Side-chain swaps in a nanobody against a cyanobacterial carboxypeptidase regulatory-like domain protein

The binder covers a surface of strands and neighbouring loops, part hydrophobic and part charged, on a carboxypeptidase regulatory-like domain-containing protein from Cyanophyceae. It is a nanobody (VHH) of 119 residues, numbered sequentially and not by an antibody scheme. All structures and binding changes described here are computed predictions, not measurements.

Target sequence: MLSFNQAPIALVAIALTFSSTPTPAKPMQPCTPSIEPGITVTVADAKTKTALEARIVIQEGNFQETLRVQGATASGHTIYGGAFERPGRYTVTASLSGYQSTVLKDVQVYKAECHVATRRLEIKLKRAVSQ

Starting binder: QVQLVESGGGLVQAGGSLRLSCTASGRTSSIFLMAWFRQAPGKEREFLATVWWSDGSTYYMDSVKGRFTISRDKGKNTVYLQMDSLKPEDTAVYYCTALTDDYPVKGYWGQGTQVTVSS

Structure prediction before any mutation:
Amino acid sequence: MLSFNQAPIALVAIALTFSSTPTPAKPMQPCTPSIEPGITVTVADAKTKTALEARIVIQEGNFQETLRVQGATASGHTIYGGAFERPGRYTVTASLSGYQSTVLKDVQVYKAECHVATRRLEIKLKRAVSQ
Amino acid sequence: QVQLVESGGGLVQAGGSLRLSCTASGRTSSIFLMAWFRQAPGKEREFLATVWWSDGSTYYMDSVKGRFTISRDKGKNTVYLQMDSLKPEDTAVYYCTALTDDYPVKGYWGQGTQVTVSS
Repeated sequence: MLSFNQAPIALVAIALTFSSTPTPAKPMQPCTPSIEPGITVTVADAKTKTALEARIVIQEGNFQETLRVQGATASGHTIYGGAFERPGRYTVTASLSGYQSTVLKDVQVYKAECHVATRRLEIKLKRAVSQ
Repeated sequence: QVQLVESGGGLVQAGGSLRLSCTASGRTSSIFLMAWFRQAPGKEREFLATVWWSDGSTYYMDSVKGRFTISRDKGKNTVYLQMDSLKPEDTAVYYCTALTDDYPVKGYWGQGTQVTVSS
């Protein structure tokens, strides 16, 4: 009877939260019992918009993390995530053989009231220039 | 696939200390992060601290920074929360969590352990 495993499973599902809608004039939205990524990334070919799978590395000082697959969008883009509950100022590098690497500097992840405010990045990679 | 069991909760006077433990069992090899949450009576469950499994690096919410210390013992698949300078406001059920990289990332919760801080 005291099986409470349902809630943890539901709580770990990637929050497909849509933007919080305006609510009644009073209480702030309750905190969700989840571990939130600070950064999520999808990757596409800059020209064709085709979904790509790439290596994503984030760095802040001595901290370094290769982002992990969290799921996929309805359109089939792999969603990478990291910096779980970790505010900071990150350098984000996306790389894939056959493509030029993309580096985004100064990606700020702020702490909001309950969790980090997830930075959702859509990175477009340009194909490597043939010599 | 991963089970988490917290222990070490109990009753303690304000200003006192407790050490919580959470041991992971099952398919634990892909755990990359463990964390502690708490839920006080009448409040939402709140995040407290994380530890990265590979290198032991940590992050803390401001509300507990300086008073609580998260650590891990990889050999025992156990994460700890050392709680010092406890206040009545720290009264809550404390929950352990773990994230695994099972393509995709998955998370697991423990059942919780009660901490009661009397004034």

In the starting complex, binder F32 in CDR1 and L99 in CDR3 both rest against target F84, while binder W52 in CDR2 covers target F63 and E65. CDR3 also forms a salt bridge from D101 to target R68 and a backbone hydrogen bond from V105 to target V69. Framework residues F37, E44, R45 and W109 line the target loop from P30 to I35. Each variant is made from, and compared with, the best design so far, called the current lead.

1. When L33S is introduced in CDR1, the predicted complex is far weaker. Leucine only grazes target I35 and F84, but serine keeps no stable contact and the binder adopts a different pose. Such light contacts hardly explain the loss, so leucine may also support the shape of the binding face.

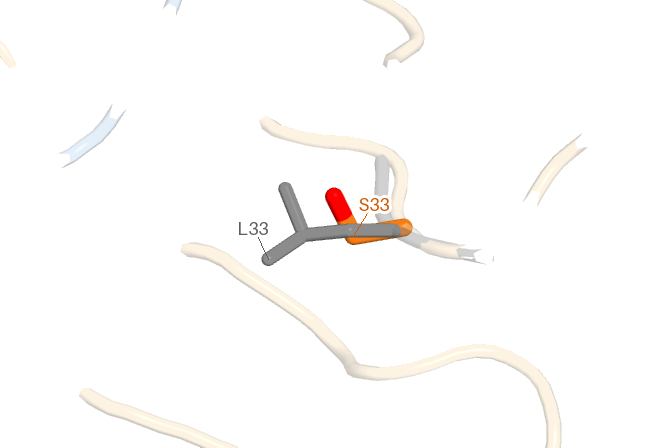
L33S is shown with the old binder laid onto the new pose, the old side chain gray and the new one orange; target residues, blue in close-ups, are too distant to appear here. Only one of the repeated predictions is pictured each time, with dashes for its possible hydrogen bonds; some don't hold up in repeat predictions, and the text doesn't count them.

2. Carrying W52Y in CDR2, the binder is predicted to bind better than the starting design. Tyrosine lies against target F63 and E65 as tryptophan does, and adds hydrogen bonds to E65 and the backbone of target F84. A ring tipped with a hydroxyl appears to suit this partly aromatic, partly polar patch. The variant becomes the current lead.

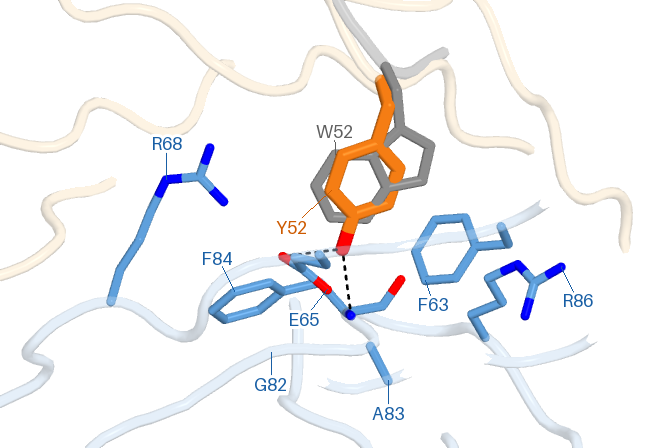
W52Y is shown with target residues including F63, E65, A83 and F84.

3. Predicted binding with D55G in CDR2 improves. Neither aspartate nor glycine holds a contact with the target. Elsewhere, binder S57 gains contact with target F63, while binder E44 leaves target P30 and binder V105 leaves target F84. Glycine may let the loop settle differently, although the contacts do not establish the cause. The current lead now carries W52Y/D55G.

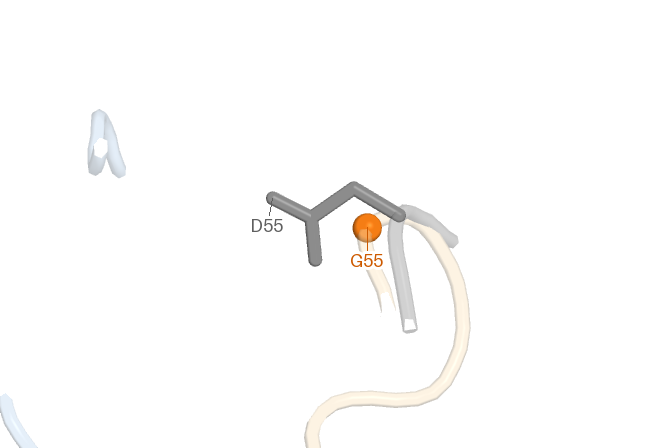
D55G is shown with no target residue near enough to be drawn.

4. Given F32K in CDR1, the variant is expected to fall far short of the current lead in binding. Phenylalanine sits against target R68 and F84. Lysine keeps the F84 contact and forms a salt bridge with target E65, but leaves R68, and the salt bridge between binder D101 and R68 also disappears. The new charge pair seems a poor substitute for the ring.

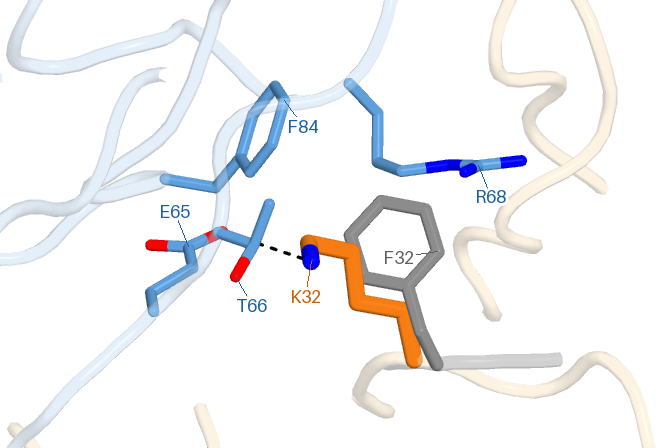
F32K is shown with target E65, T66, R68 and F84.

5. If Y59I is introduced into CDR2, binding is predicted to stay about the same. Tyrosine touches target P87, whereas isoleucine touches target E85 and R86. One set of contacts along this loop apparently makes up for the other, and the swap is not carried forward.

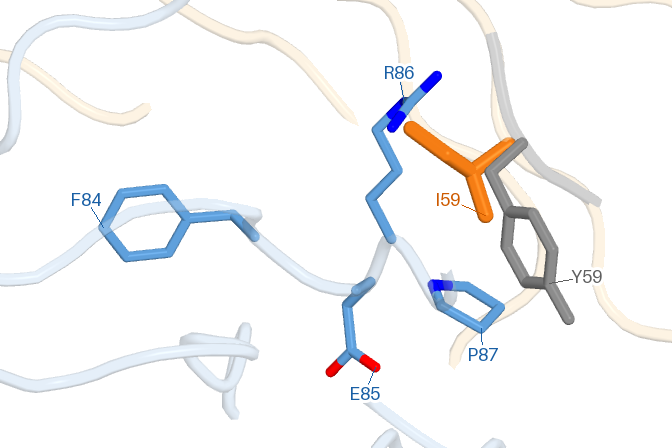
Y59I is shown with target F84, E85, R86 and P87, the old binder laid onto the new pose.

6. When P104T is introduced in CDR3, the modelled complex is weaker. Proline fits against target V69 and Q70, while threonine meets target R68 and hydrogen bonds to the V69 backbone. Nearby, binder D101 loses its packing against R68 and binder Y103 loses contact with V69. This suggests that the rigid proline helps position its neighbours, and it stays in the current lead.

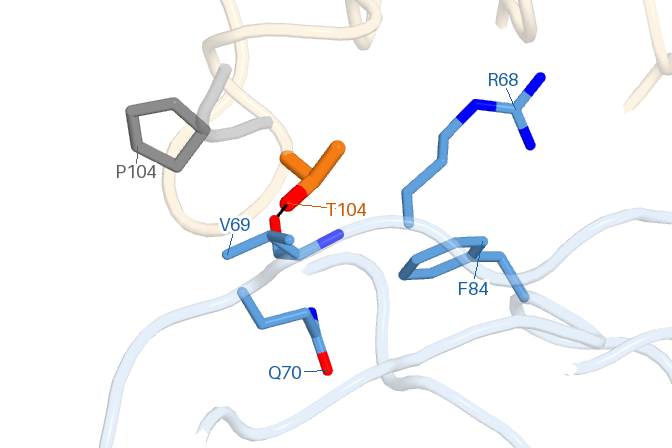
P104T is shown with target R68, V69, Q70 and F84, the old binder laid onto the new pose.

7. Carrying L99R in CDR3, the binder is predicted to bind worse than the current lead. Leucine spans target I35 and F84, but arginine retains only I35. A long, charged side chain probably fits poorly between these hydrophobic residues, and the swap is dropped.

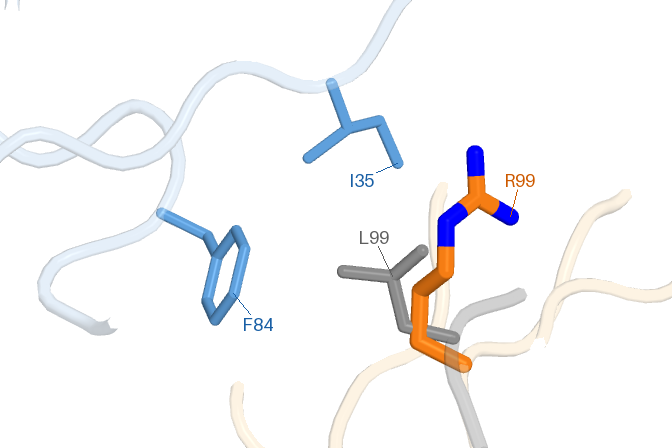
L99R is shown with target I35 and F84.

8. Computed binding with Y52Q in CDR2 worsens. In the current lead, tyrosine contacts target F63 and E65 and hydrogen bonds to E65 and the backbone of target A83 and F84. Glutamine keeps only the F63 contact. Although it can form hydrogen bonds, it seems to lack the reach and shape to make these, so tyrosine is retained.

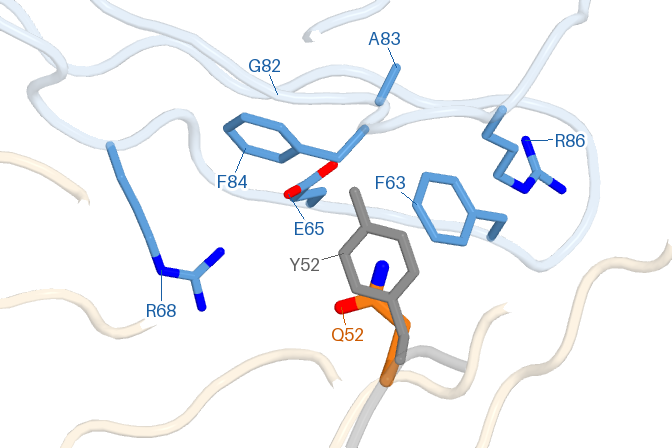
Y52Q is shown with target residues including F63, E65, A83 and F84.

9. Given Y103V in CDR3, the variant is expected to roughly equal the current lead in binding. Both side chains touch target V69, so a small hydrophobic group appears sufficient there. Several contacts shift elsewhere with no clear net effect, and the current lead is unchanged.

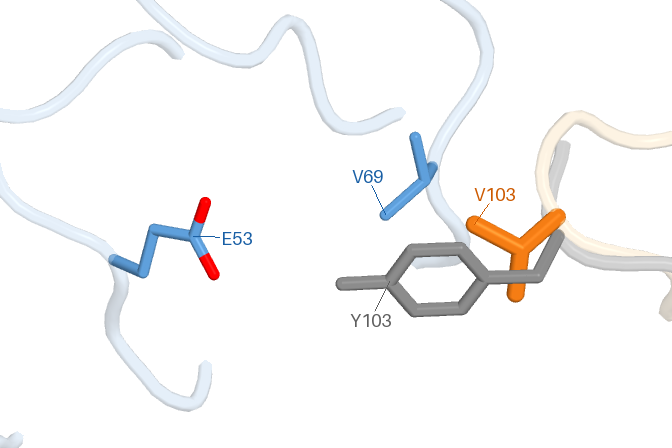
Y103V is shown with target E53 and V69.

10. If F32G is introduced into CDR1, binding is predicted to weaken greatly. Glycine removes the ring that lies against target R68 and F84 and may also loosen the loop. The binder cannot be placed reliably on the target, so its new contacts are unknown. The swap is discarded.

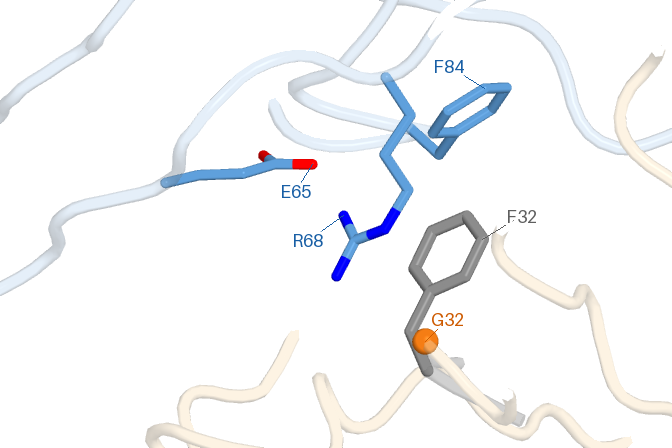
F32G is shown with target E65, R68 and F84.

11. When F32R is introduced at the same position, the predicted complex is far weaker. Like phenylalanine, arginine contacts target R68 and F84, and it adds a salt bridge with target E65 and a hydrogen bond to the backbone of target G81. However, it brings a positive charge close to R68. Repulsion may contribute, but the losses with lysine and glycine point to the missing ring as a shared cause. Phenylalanine stays.

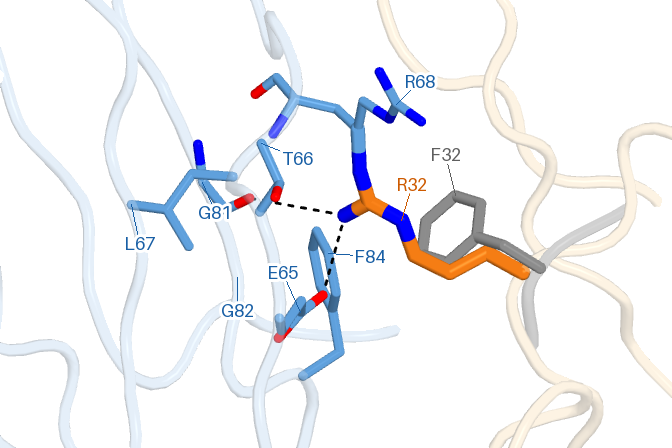
F32R is shown with target residues including E65, R68, G81 and F84.

12. Carrying Y52T in CDR2, the binder is expected to bind worse than the current lead. Threonine only brushes target F63 and makes none of tyrosine's hydrogen bonds to target E65, A83 and F84. It has a hydroxyl, but on a side chain that is probably too short to reach them, and it is not kept.

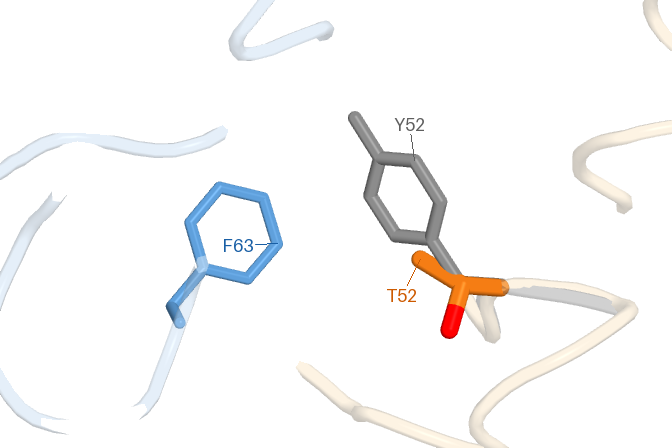
Y52T is shown with target F63, the old binder laid onto the new pose.

13. Predicted binding with Y59V in CDR2 holds. Like isoleucine, valine exchanges the contact with target P87 for contacts with target E85 and R86. The position thus appears to accept branched aliphatic side chains about as well as tyrosine, which remains in the current lead.

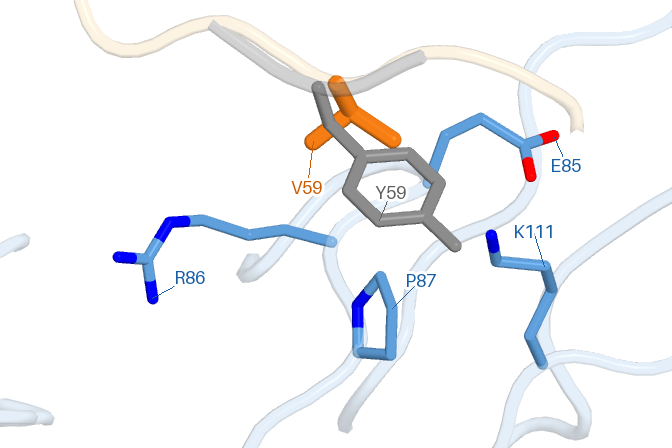
Y59V is shown with target E85, R86, P87 and K111.

14. Given T50M in CDR2, the variant is expected to bind about as well as the current lead. Threonine touches target E85, and the longer methionine reaches target R86 as well, while binder Y59 gains contact with target K111. Extra packing against these charged residues seems to add little, and the swap is not adopted.

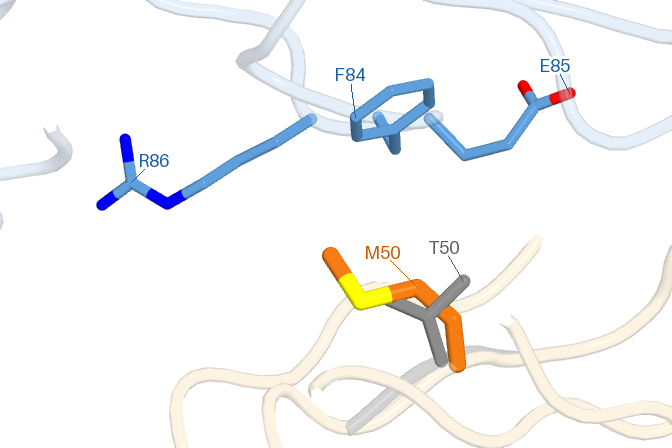
T50M is shown with target F84, E85 and R86.

15. If Y52M is introduced into CDR2, binding is expected to weaken. Methionine still touches target E65 but loses target F63 and all of tyrosine's hydrogen bonds, and binder L33 also parts from target I35. Flexible hydrophobic bulk apparently cannot replace tyrosine, which is kept.

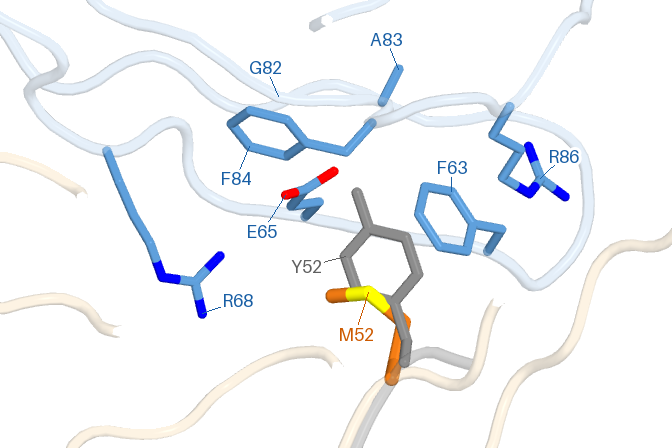
Y52M is shown with target residues including F63, E65, A83 and F84.

16. When Y52F is introduced at the same position, the modelled complex is weaker. Phenylalanine preserves the packing against target F63 and E65 but cannot make the hydrogen bonds to E65 and the backbone of target A83 and F84. Because only the hydroxyl is removed, this is the clearest evidence that those bonds matter. The current lead is unchanged.

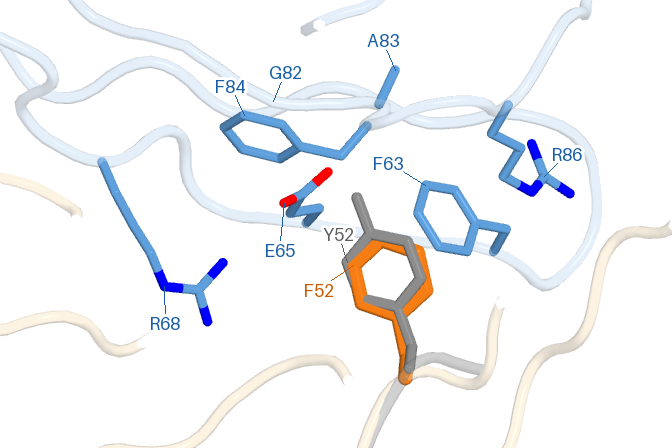
Y52F is shown with target residues including F63, E65, A83 and F84.

The best design overall carries W52Y/D55G. It is predicted to bind far better than the starting design, and its interface is modelled with confidence.

Final binder: QVQLVESGGGLVQAGGSLRLSCTASGRTSSIFLMAWFRQAPGKEREFLATVYWSGGSTYYMDSVKGRFTISRDKGKNTVYLQMDSLKPEDTAVYYCTALTDDYPVKGYWGQGTQVTVSS

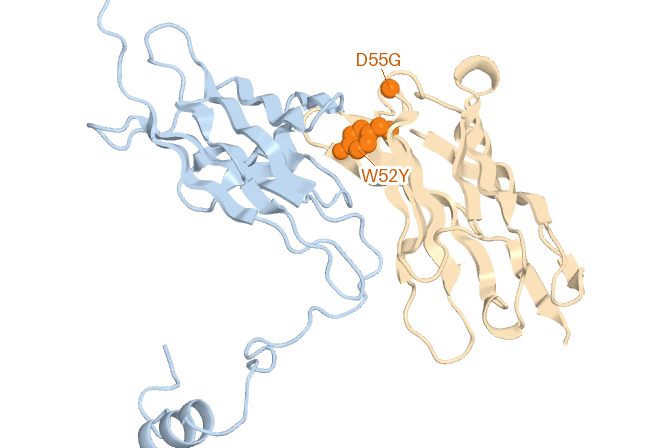
The whole final complex is shown with the target pale blue, the binder pale orange and the W52Y/D55G swaps as orange spheres.

The predictions favor a binder that meets target F84 and its neighbours with hydrophobic side chains: phenylalanine at binder position 32, also against target R68, and leucine at 99, also against target I35. At binder position 52 they favor tyrosine, whose ring covers target F63 and E65 while its hydroxyl reaches E65 and the target backbone. Leucine at 33, glycine at 55 and proline at 104 are also preferred in the binder, possibly for their effects on loop shape. The salt bridge from binder D101, the backbone bond from binder V105 and the framework contacts around target P33 persist in the final design, although no swap tests them directly.

Binder positions 50, 59 and 103 tolerate the hydrophobic swaps tried, without predicted gain. The changes to avoid, on these predictions, are a positive charge at 32 or 99, glycine at 32, serine at 33, threonine at 104, and any side chain at 52 that gives up either the ring or the hydroxyl.